Interviewer: The target is a glycoside hydrolase family 5 domain-containing protein from Agaricomycetes incertae sedis: MDTHIYQMFSQSEVAYSDSQHIAAACAYSSTLSGFDLWLIVGEWTPAATDCAPYLNGRGIGSRYDGTYSGSTYVGSCTGLTGSASTFSDEYKTFLRQYWEAQAITFSSAAQGWLQWTWKTESADEWSYQAGLANGWIPQDPTDYLYPDICS

The starting nanobody, numbered sequentially, is: QVQLQESGGGLVQAGESLRLSCAASGGTSRLFDMGWFRQAPGKEREFVASIDVPVDLEYAMDFVKGRFTISRDNSKNTLYLQMNSLKPEDTAVYYCAADFFGFLSGYRDPYNYWGQGTQVTVSS

Predicted complex (target, then binder):
Amino acid sequence: MDTHIYQMFSQSEVAYSDSQHIAAACAYSSTLSGFDLWLIVGEWTPAATDCAPYLNGRGIGSRYDGTYSGSTYVGSCTGLTGSASTFSDEYKTFLRQYWEAQAITFSSAAQGWLQWTWKTESADEWSYQAGLANGWIPQDPTDYLYPDICS
Amino acid sequence: QVQLQESGGGLVQAGESLRLSCAASGGTSRLFDMGWFRQAPGKEREFVASIDVPVDLEYAMDFVKGRFTISRDNSKNTLYLQMNSLKPEDTAVYYCAADFFGFLSGYRDPYNYWGQGTQVTVSS
């Protein structure tokens, strides 16, 4: 059995604070462990916004910056998508914490995980390869900086 | 298959309250993000409030914050919207929506299940 967990495809989810994203990730442990079936998390991401170009479709904007039809502005996408060289240290720290909260939860409460995706053309926050290069994904996926983040 | 049925709409005067209910069948409410939307005549459907699993995180749009309260009773599989201090601009058809905790999809679309709606009319 396979499930996909994302936190940026509704107006409420894009409005979560950094701590709310992390808390929601951790709280999935009760949801995932409640199944009687072999379960993997087959898609998830450290991205917390829908800012990435083309994520919602060609010519369609984001809920986060209010350019998606029917959405309300949360904040600017500047520095939240694109090249990691434009990401603040604060944002990279959040990406690491959020990545670890998910990896810890999905490893312990499910039988495995597959992050979406290995590389991207223009959205480093979605790229496993960029996360390894820029430090928000650990080289060893079990070597956590924040091992108690869900405690 | 999830089915949603709204109730509790009606005609009220400005400043009064209504409580909307949405009964869900065909699944457990612990596996659904649930929310309320509304559509006034000639306008696009707009998001009002939601409860997101797994933490039952409540969110409400600023235009109803402090006046509308969303809640869920998992034992009855029912979502509620308590609407206080109603204004004429709250007049709309109110829809319940749910997003089943997805299996076997490559990309989750939010709010794949919708009720038929219940009319709320607020007179001045």
């Amino acid at each position: 059995m396979d499930t996909h967990i994302y936190q940026m495809f509704s107006q409420s989810e894009v409005a979560y604070s950094d701590s709310q994203h992390i808390a929601a990730a951790c709280a999935y442990s009760s949801t995932l462990s409640g199944f009687d079936l072999w379960l993997i998390v087959g898609e998830w991401t450290p991205a917390a916004t829908d800012c990435a170009p083309y994520l919602n479709g060609r010519g369609i904007g984001s809920r986060y910056d209010g350019t998606y039809s029917g959405s309300t502005y949360v904040g600017s996408c500047t520095g939240l998508t694109g090249s990691a060289s434009t990401f603040s240290d604060e944002y990279k720290t959040f990406l690491r914490q959020y990545w670890e909260a998910q990896a810890i939860t999905f490893s312990s409460a499910a039988q495995g995980w597959l992050q979406w995706t290995w590389k991207t053309e223009s959205a480093d926050e979605w790229s496993y390869q960029a996360g390894l290069a820029n430090g928000w994904i650990p080289q060893d996926p079990t070597d956590y900086l924040y091992p108690d983040i869900c405690s | 298959q999830v089915q949603l049925q709204e109730s509790g709409g009606g005609l009220v005067q400005a400043g009064e309250s209504l409580r909307l209910s949405c009964a869900a069948s065909g699944g457990t409410s612990r596996l659904f993000d649930m929310g309320w939307f509304r559509q006034a005549p000639g306008k696009e459907r707009e998001f009002v409030a939601s409860i997101d699993v797994p933490v039952d995180l409540e969110y409400a749009m600023d235009f109803v914050k402090g006046r509308f309260t969303i809640s869920r009773d998992n034992s009855k599989n029912t979502l509620y919207l308590q609407m206080n201090s109603l204004k004429p601009e709250d007049t709309a058809v109110y829809y319940c929506a749910a997003d089943f905790f997805g299996f076997l999809s490559g990309y989750r679309d939010p709010y794949n299940y919708w009720g038929q709606g219940t009319q709320v009319t607020v007179s001045s």

Designer: Every structure here, and every gain, loss or tie, is computed rather than measured.

Interviewer: In the first trial, is the binder improved by phenylalanine in place of Leu57, valine in place of Phe100 and proline in place of Tyr107?

Designer: It appears so, and this becomes the working design. In CDR2, Phe57 lies against the target's Tyr16 and Gln20, as leucine did, perhaps offering them a broader surface. In CDR3, Pro107 keeps the contact with target Phe9, and neither residue at 100 has a lasting partner. No substitution can be credited individually.

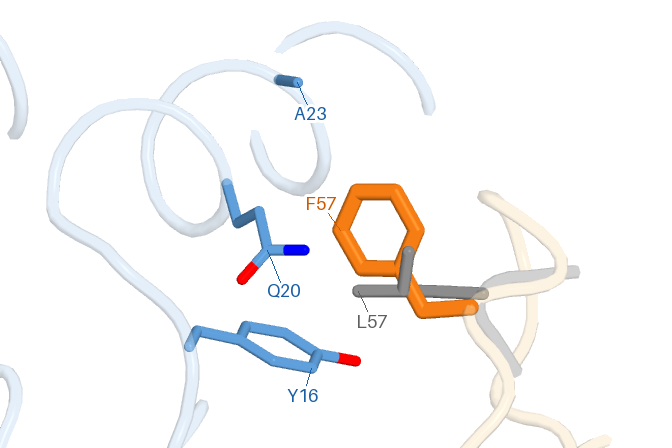
Phenylalanine in place of Leu57 near Tyr16, Gln20 and Ala23, with the old side chain gray, the new orange and target residues blue. The close-ups each come from a single predicted structure, whose polar contacts are dashed; the text goes by what most predictions agree on, which may be fewer bonds.

Interviewer: Does a variant with leucine in place of both Phe101 and Phe103, and glycine in place of Ser105, outperform the working design?

Designer: No, it is predicted to underperform. The binder's Phe101 spans the target's Thr3, Tyr28, Thr31, Leu32 and Phe35, whereas leucine reaches only Thr3 and Phe35. Leu103 picks up target Met1, and position 105 still just grazes His4. Poorer coverage of that largely nonpolar patch may be the cost.

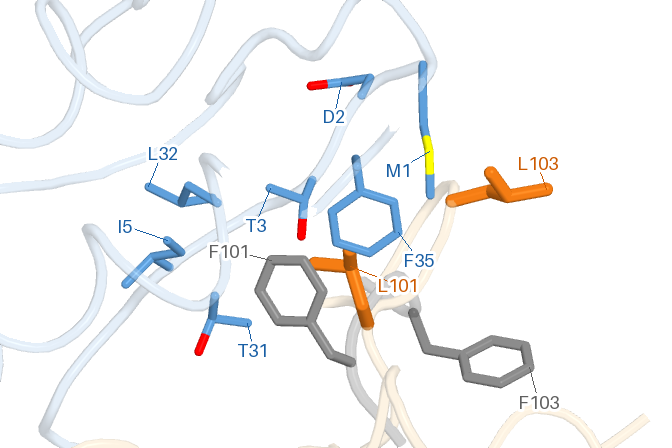
Leucine in place of Phe101 and Phe103, near target Met1, Thr3 and Phe35.

Interviewer: How does predicted affinity change with only leucine in place of Phe101?

Designer: It falls. The smaller side chain keeps target Thr3, Thr31 and Phe35 but loses Tyr28 and Leu32, which suggests the ring's reach matters in this design.

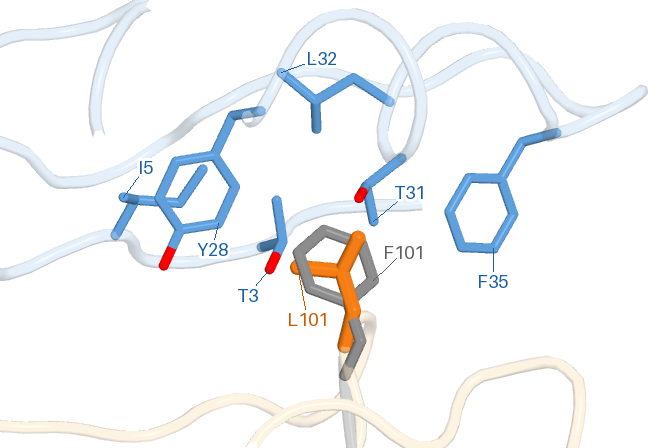
Leucine in place of Phe101, near target Tyr28, Thr31 and Leu32.

Interviewer: Isoleucine in place of Val53, methionine in place of Phe57, phenylalanine in place of Tyr59: good idea or bad?

Designer: Bad; predicted binding drops sharply. Position 53 still has no regular partner, Met57 keeps target Tyr16 and Gln20, and Phe59 keeps Gln11, Ser12 and Ala15. The binder's Phe101 slips off Tyr28, but the contacts hardly explain so large a fall.

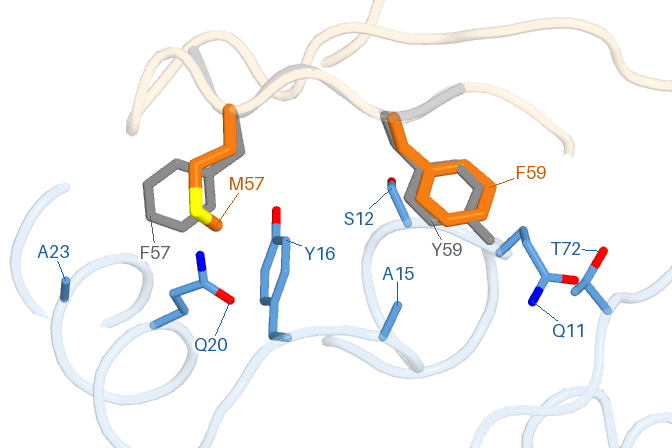
Phenylalanine in place of Tyr59 and methionine in place of Phe57, near target Gln11, Ser12, Tyr16 and Gln20.

Interviewer: With tyrosine in place of Phe57, is binding tighter or looser?

Designer: Tighter, by prediction, so the working design takes it. The ring still rests on target Tyr16 and Gln20, and the added hydroxyl hydrogen-bonds to Gln20's backbone, a plausible source of the gain.

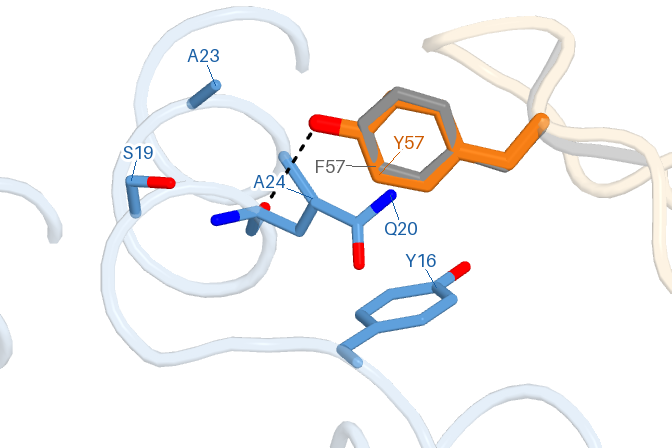
Tyrosine in place of Phe57, near target Tyr16 and Gln20.

Interviewer: Is this new design improved by leucine in place of Phe101?

Designer: It appears not; predicted binding worsens greatly. Leucine holds target Thr3, Ile5, Thr31 and Phe35 but gives up Tyr28. The binder's Tyr57 also loses its hydrogen bond while gaining contact with Ser12, so the effect may spread beyond CDR3.

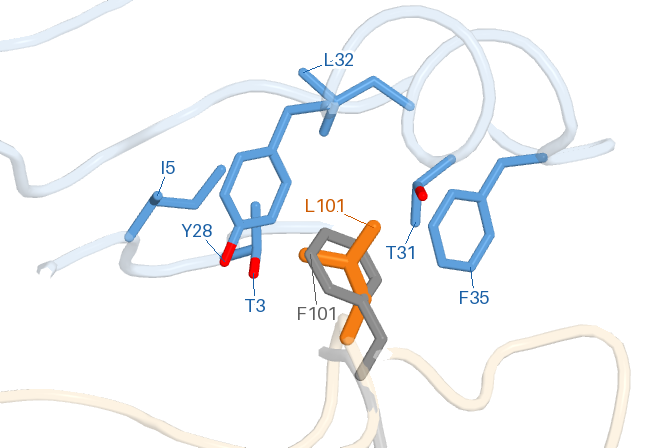
Leucine in place of Phe101, near target Ile5, Tyr28 and Phe35.

Interviewer: Do leucine in place of Pro54, threonine in place of Gly102 and leucine in place of Phe103 outperform the working design?

Designer: No, they fall far short in the prediction. Leu54 keeps target Ala27 and Tyr28, Thr102 merely brushes Thr3, and Leu103 gains Met1, Phe35 and Leu39. However, hydrogen bonds from the binder's Asp52 to Ser12 and Tyr57 to Gln20 disappear. Extra nonpolar contact doesn't guarantee a gain.

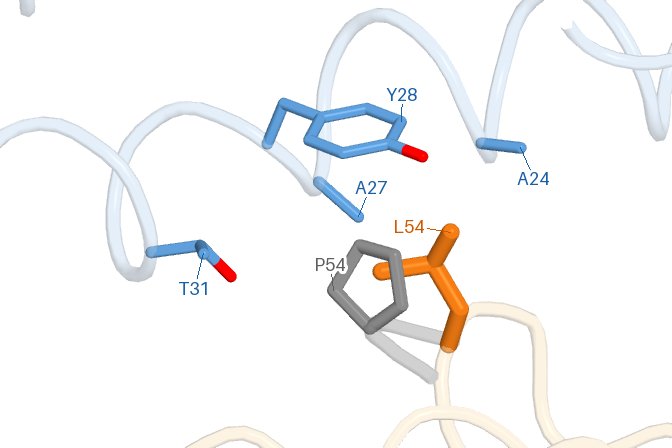
Leucine in place of Pro54, near target Ala27 and Tyr28.

Interviewer: What happens to predicted affinity with lysine in place of Arg108?

Designer: It holds steady, and we keep arginine. That CDR3 residue only skims target Phe9 and Arg63, and lysine, also positive, makes no lasting contact. There is probably little to lose here.

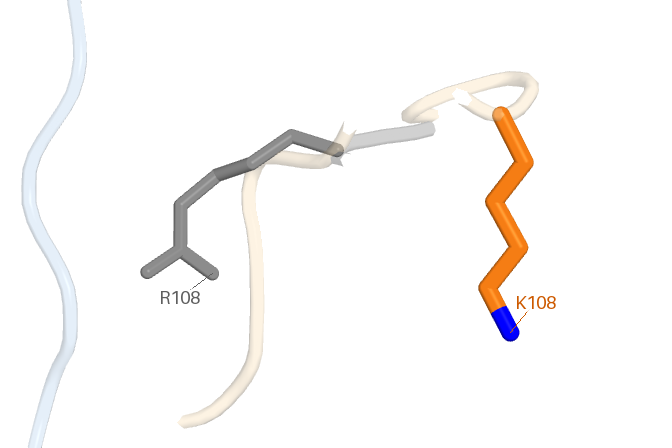
Lysine in place of Arg108, with the old binder laid onto the new pose and no target residue close enough to draw.

Interviewer: Leucine in place of Pro54, by itself: good idea or bad?

Designer: Bad here; modelled binding drops. Both residues touch target Ala27 and Tyr28, but the binder's Tyr57 loses its bond to Gln20. Proline restrains a backbone, so removing it may shift CDR2 enough to disturb that bond.

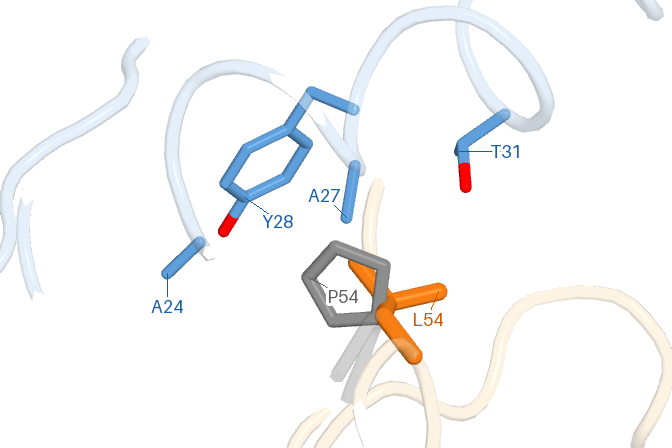
Leucine in place of Pro54, near target Ala24, Ala27 and Tyr28.

Interviewer: Tighter or looser with valine in place of Arg30, phenylalanine in place of Tyr57 and leucine in place of Phe101?

Designer: Much looser, as modelled. In CDR1, Val30 loses arginine's contact with target Phe35. Phe57 adds Ser12 and Ala15 but cannot hydrogen-bond to Gln20, and Leu101 retains only Thr31 and Phe35. New backbone bonds from the binder's Pro107 to Arg63 and Tyr68 apparently don't compensate.

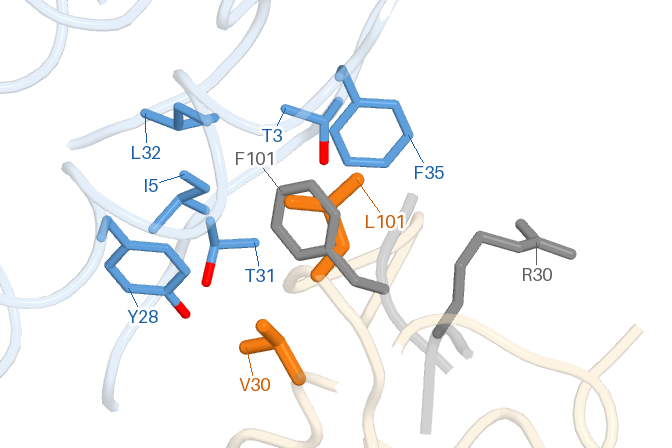
Leucine in place of Phe101 and valine in place of Arg30, near target Thr31 and Phe35.

Interviewer: Is the binder improved by isoleucine in place of Phe32, leucine in place of Pro54 and phenylalanine in place of Tyr57?

Designer: It appears so, and all three enter the working design. Ile32, in CDR1, keeps target Tyr28 but leaves Thr31. Leu54 adds Ala24, Phe57 adds Ser12 and Ala15, and the binder's Val55 gains Tyr16 and Ala23. Broader packing along the target's helices may outweigh the lost hydrogen bonds to Gln20 and Ser12. An unfavorable pairing of binder Asp33 with target Glu13 also disappears.

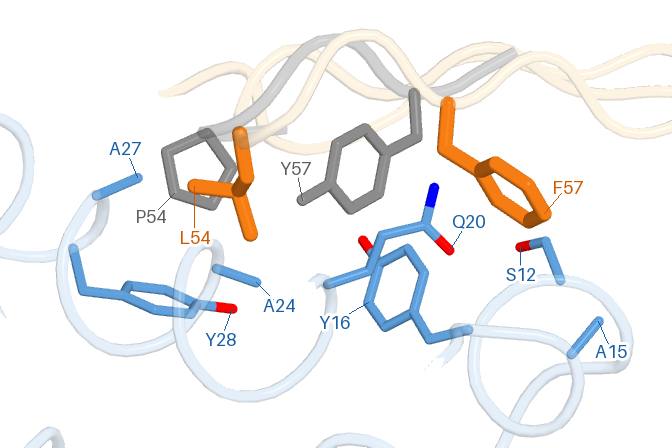
Phenylalanine in place of Tyr57 and leucine in place of Pro54, near target Ala15, Tyr16, Ala24 and Tyr28.

Interviewer: Does phenylalanine in place of Leu54 outperform that?

Designer: No, it is expected to bind less well. It meets the same target residues, Ala24, Ala27 and Tyr28. The contacts don't explain the loss, though a rigid ring may fit this helix face less comfortably.

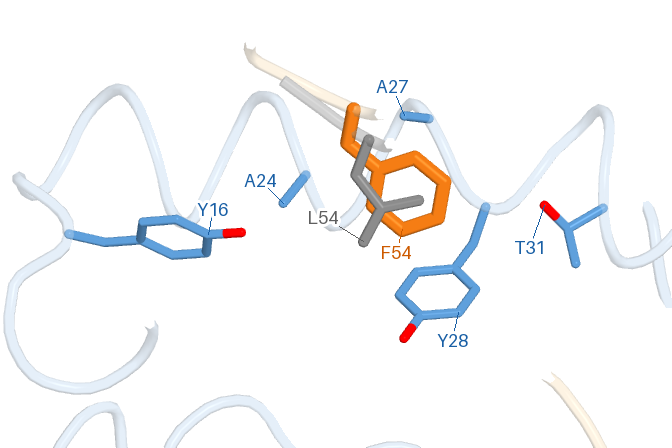
Phenylalanine in place of Leu54, near target Ala24, Ala27 and Tyr28.

Interviewer: How does predicted affinity respond to phenylalanine in place of Val55?

Designer: It falls steeply. The ring adds target Gln20 to Tyr16, Ala23 and Ala24, but the binder's Leu54 loses Tyr28, and Tyr59 trades Ser12 for Thr72. I infer that the bulk displaces its neighbors.

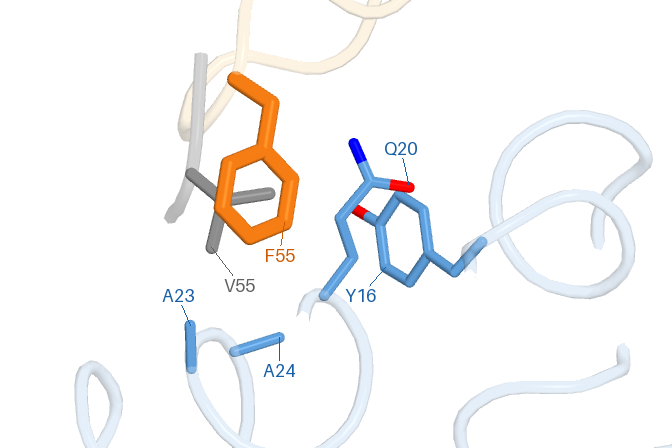
Phenylalanine in place of Val55, near target Tyr16, Gln20, Ala23 and Ala24.

Interviewer: Tryptophan in place of Leu54, threonine in place of Phe101, tyrosine in place of Pro107: good idea or bad?

Designer: Bad; predicted binding drops a long way. The old residues covered the target's helix around Tyr28, the patch around Phe35, and Tyr6, respectively. The variant has no reliable modelled placement, so I can't describe its contacts or assign blame.

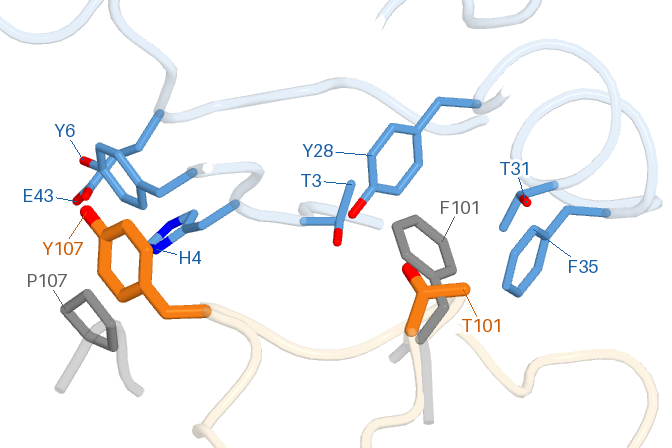
Threonine in place of Phe101 and tyrosine in place of Pro107, laid onto the earlier design's pose near target Tyr6, Tyr28 and Phe35.

Interviewer: Tighter or looser with leucine in place of Phe101, threonine in place of Gly102 and asparagine in place of Leu104?

Designer: Tighter in the prediction, making this the working design. Leu101 touches only target Thr3 and Thr31, while Thr102 preserves glycine's backbone hydrogen bond to Thr3. Where Leu104 just leaned on Asp2, asparagine bonds to its backbone through both main chain and side chain. Pairing with this target strand may offset the smaller residue at 101, though no trial separates the three.

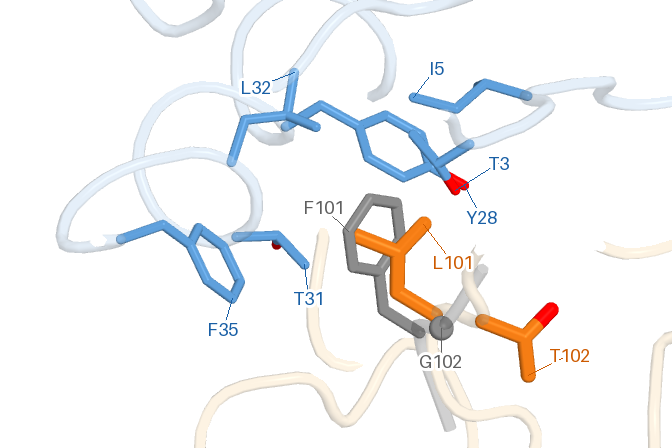
Leucine in place of Phe101 and threonine in place of Gly102, near target Thr3 and Thr31.

Interviewer: Is it improved by isoleucine in place of Val55, tryptophan in place of Phe103 and phenylalanine in place of Tyr111?

Designer: It appears not; predicted binding barely changes, so none is kept. Ile55 adds target Gln20, Trp103 loses Thr3 and Leu39, and position 111 stays peripheral. The binder's Asn104 also loses a bond to Asp2. Gains and losses may cancel.

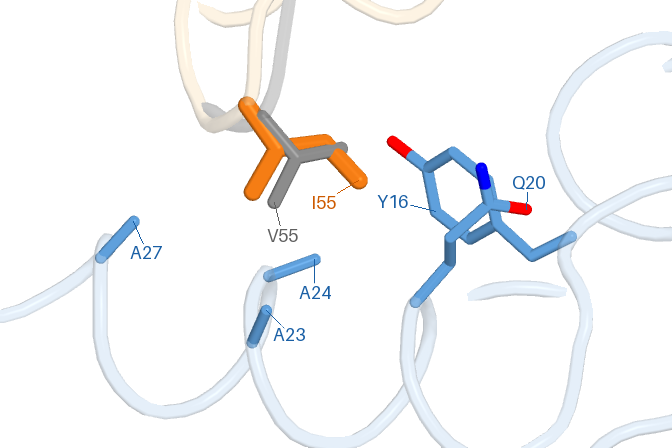
Isoleucine in place of Val55, near target Tyr16, Gln20 and Ala24.

Interviewer: Do phenylalanine in place of Arg30, tryptophan in place of Leu54 and histidine in place of Tyr59 outperform the working design?

Designer: No, they are predicted to do far worse. Phe30 adds target Thr31 and Gly34, and His59 keeps tyrosine's partners. But Trp54 leaves Ala24, Ala27 and Tyr28 for Ser30 and a hydrogen bond to Thr31, and the binder's Val55 loses Tyr16, Ala23 and Ala24. The large ring may pry CDR2 off the helix.

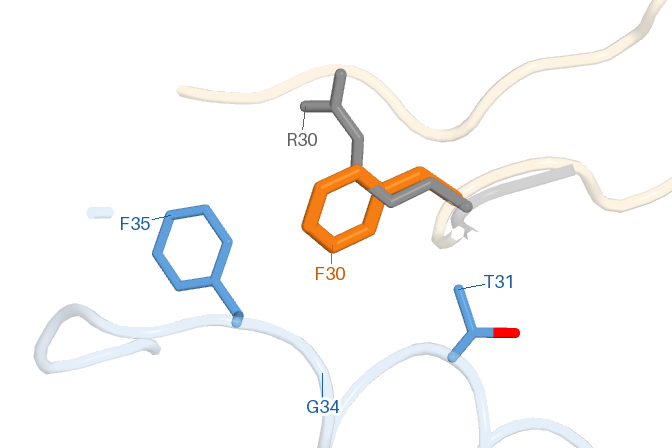
Phenylalanine in place of Arg30, near target Thr31, Gly34 and Phe35.

Interviewer: What does phenylalanine in place of Arg108 do to predicted affinity?

Designer: It stays level, so arginine remains. The ring settles against target Phe9, which arginine only grazed, but the binder's Phe103 loses Thr3 and Asn104 loses a bond to Asp2, perhaps cancelling any benefit.

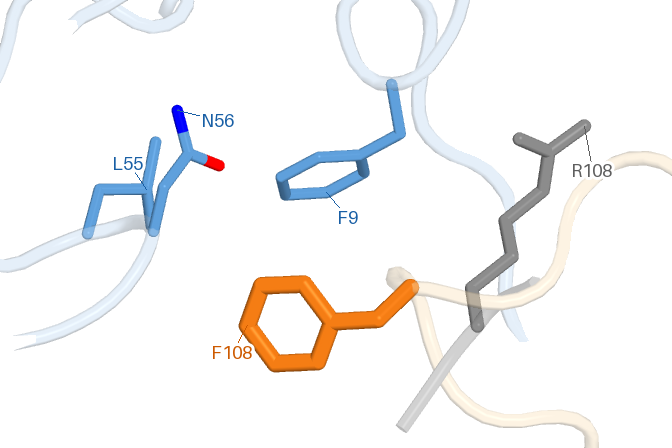
Phenylalanine in place of Arg108 near target Phe9, with the old binder laid onto the new pose.

Interviewer: Which design is best overall?

Designer: The working design that acquired Leu101, Thr102 and Asn104, on top of Ile32, Leu54, Phe57, Val100 and Pro107. It is predicted to bind far better than the start, with a confidently modelled interface: QVQLQESGGGLVQAGESLRLSCAASGGTSRLIDMGWFRQAPGKEREFVASIDVLVDFEYAMDFVKGRFTISRDNSKNTLYLQMNSLKPEDTAVYYCAADVLTFNSGPRDPYNYWGQGTQVTVSS

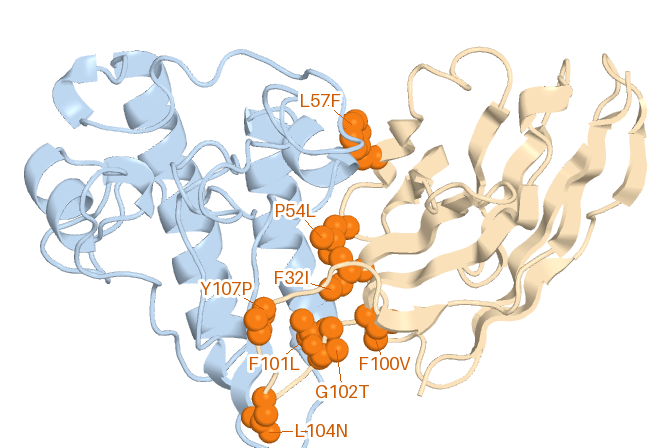
The final complex, target pale blue and binder pale orange, with side chains that differ from the start as orange spheres.

Interviewer: What does this target want from a binder?

Designer: The predictions favor a close-fitting CDR2 on the target's helices: moderate aliphatic side chains at 54 and 55 against Ala23, Ala24, Ala27 and Tyr28, and aromatics at 57 and 59 across Gln11, Ser12, Ala15, Tyr16 and Gln20. The binder's Ser50 and Asp52 add hydrogen bonds to Ser12 and Tyr16.

In CDR3, they favor hydrophobic residues at 101 and 103 over target Met1, Thr3, Thr31, Phe35 and Leu39, with 102 and a polar asparagine at 104 bonding to the strand at Thr3 and Asp2. Position 108 appears tolerant.

They argue against aromatic bulk at 54 or 55, and against shrinking Phe101 by itself. Context matters throughout: Leu54 and Leu101 each lower predicted affinity alone, yet both belong to the best design.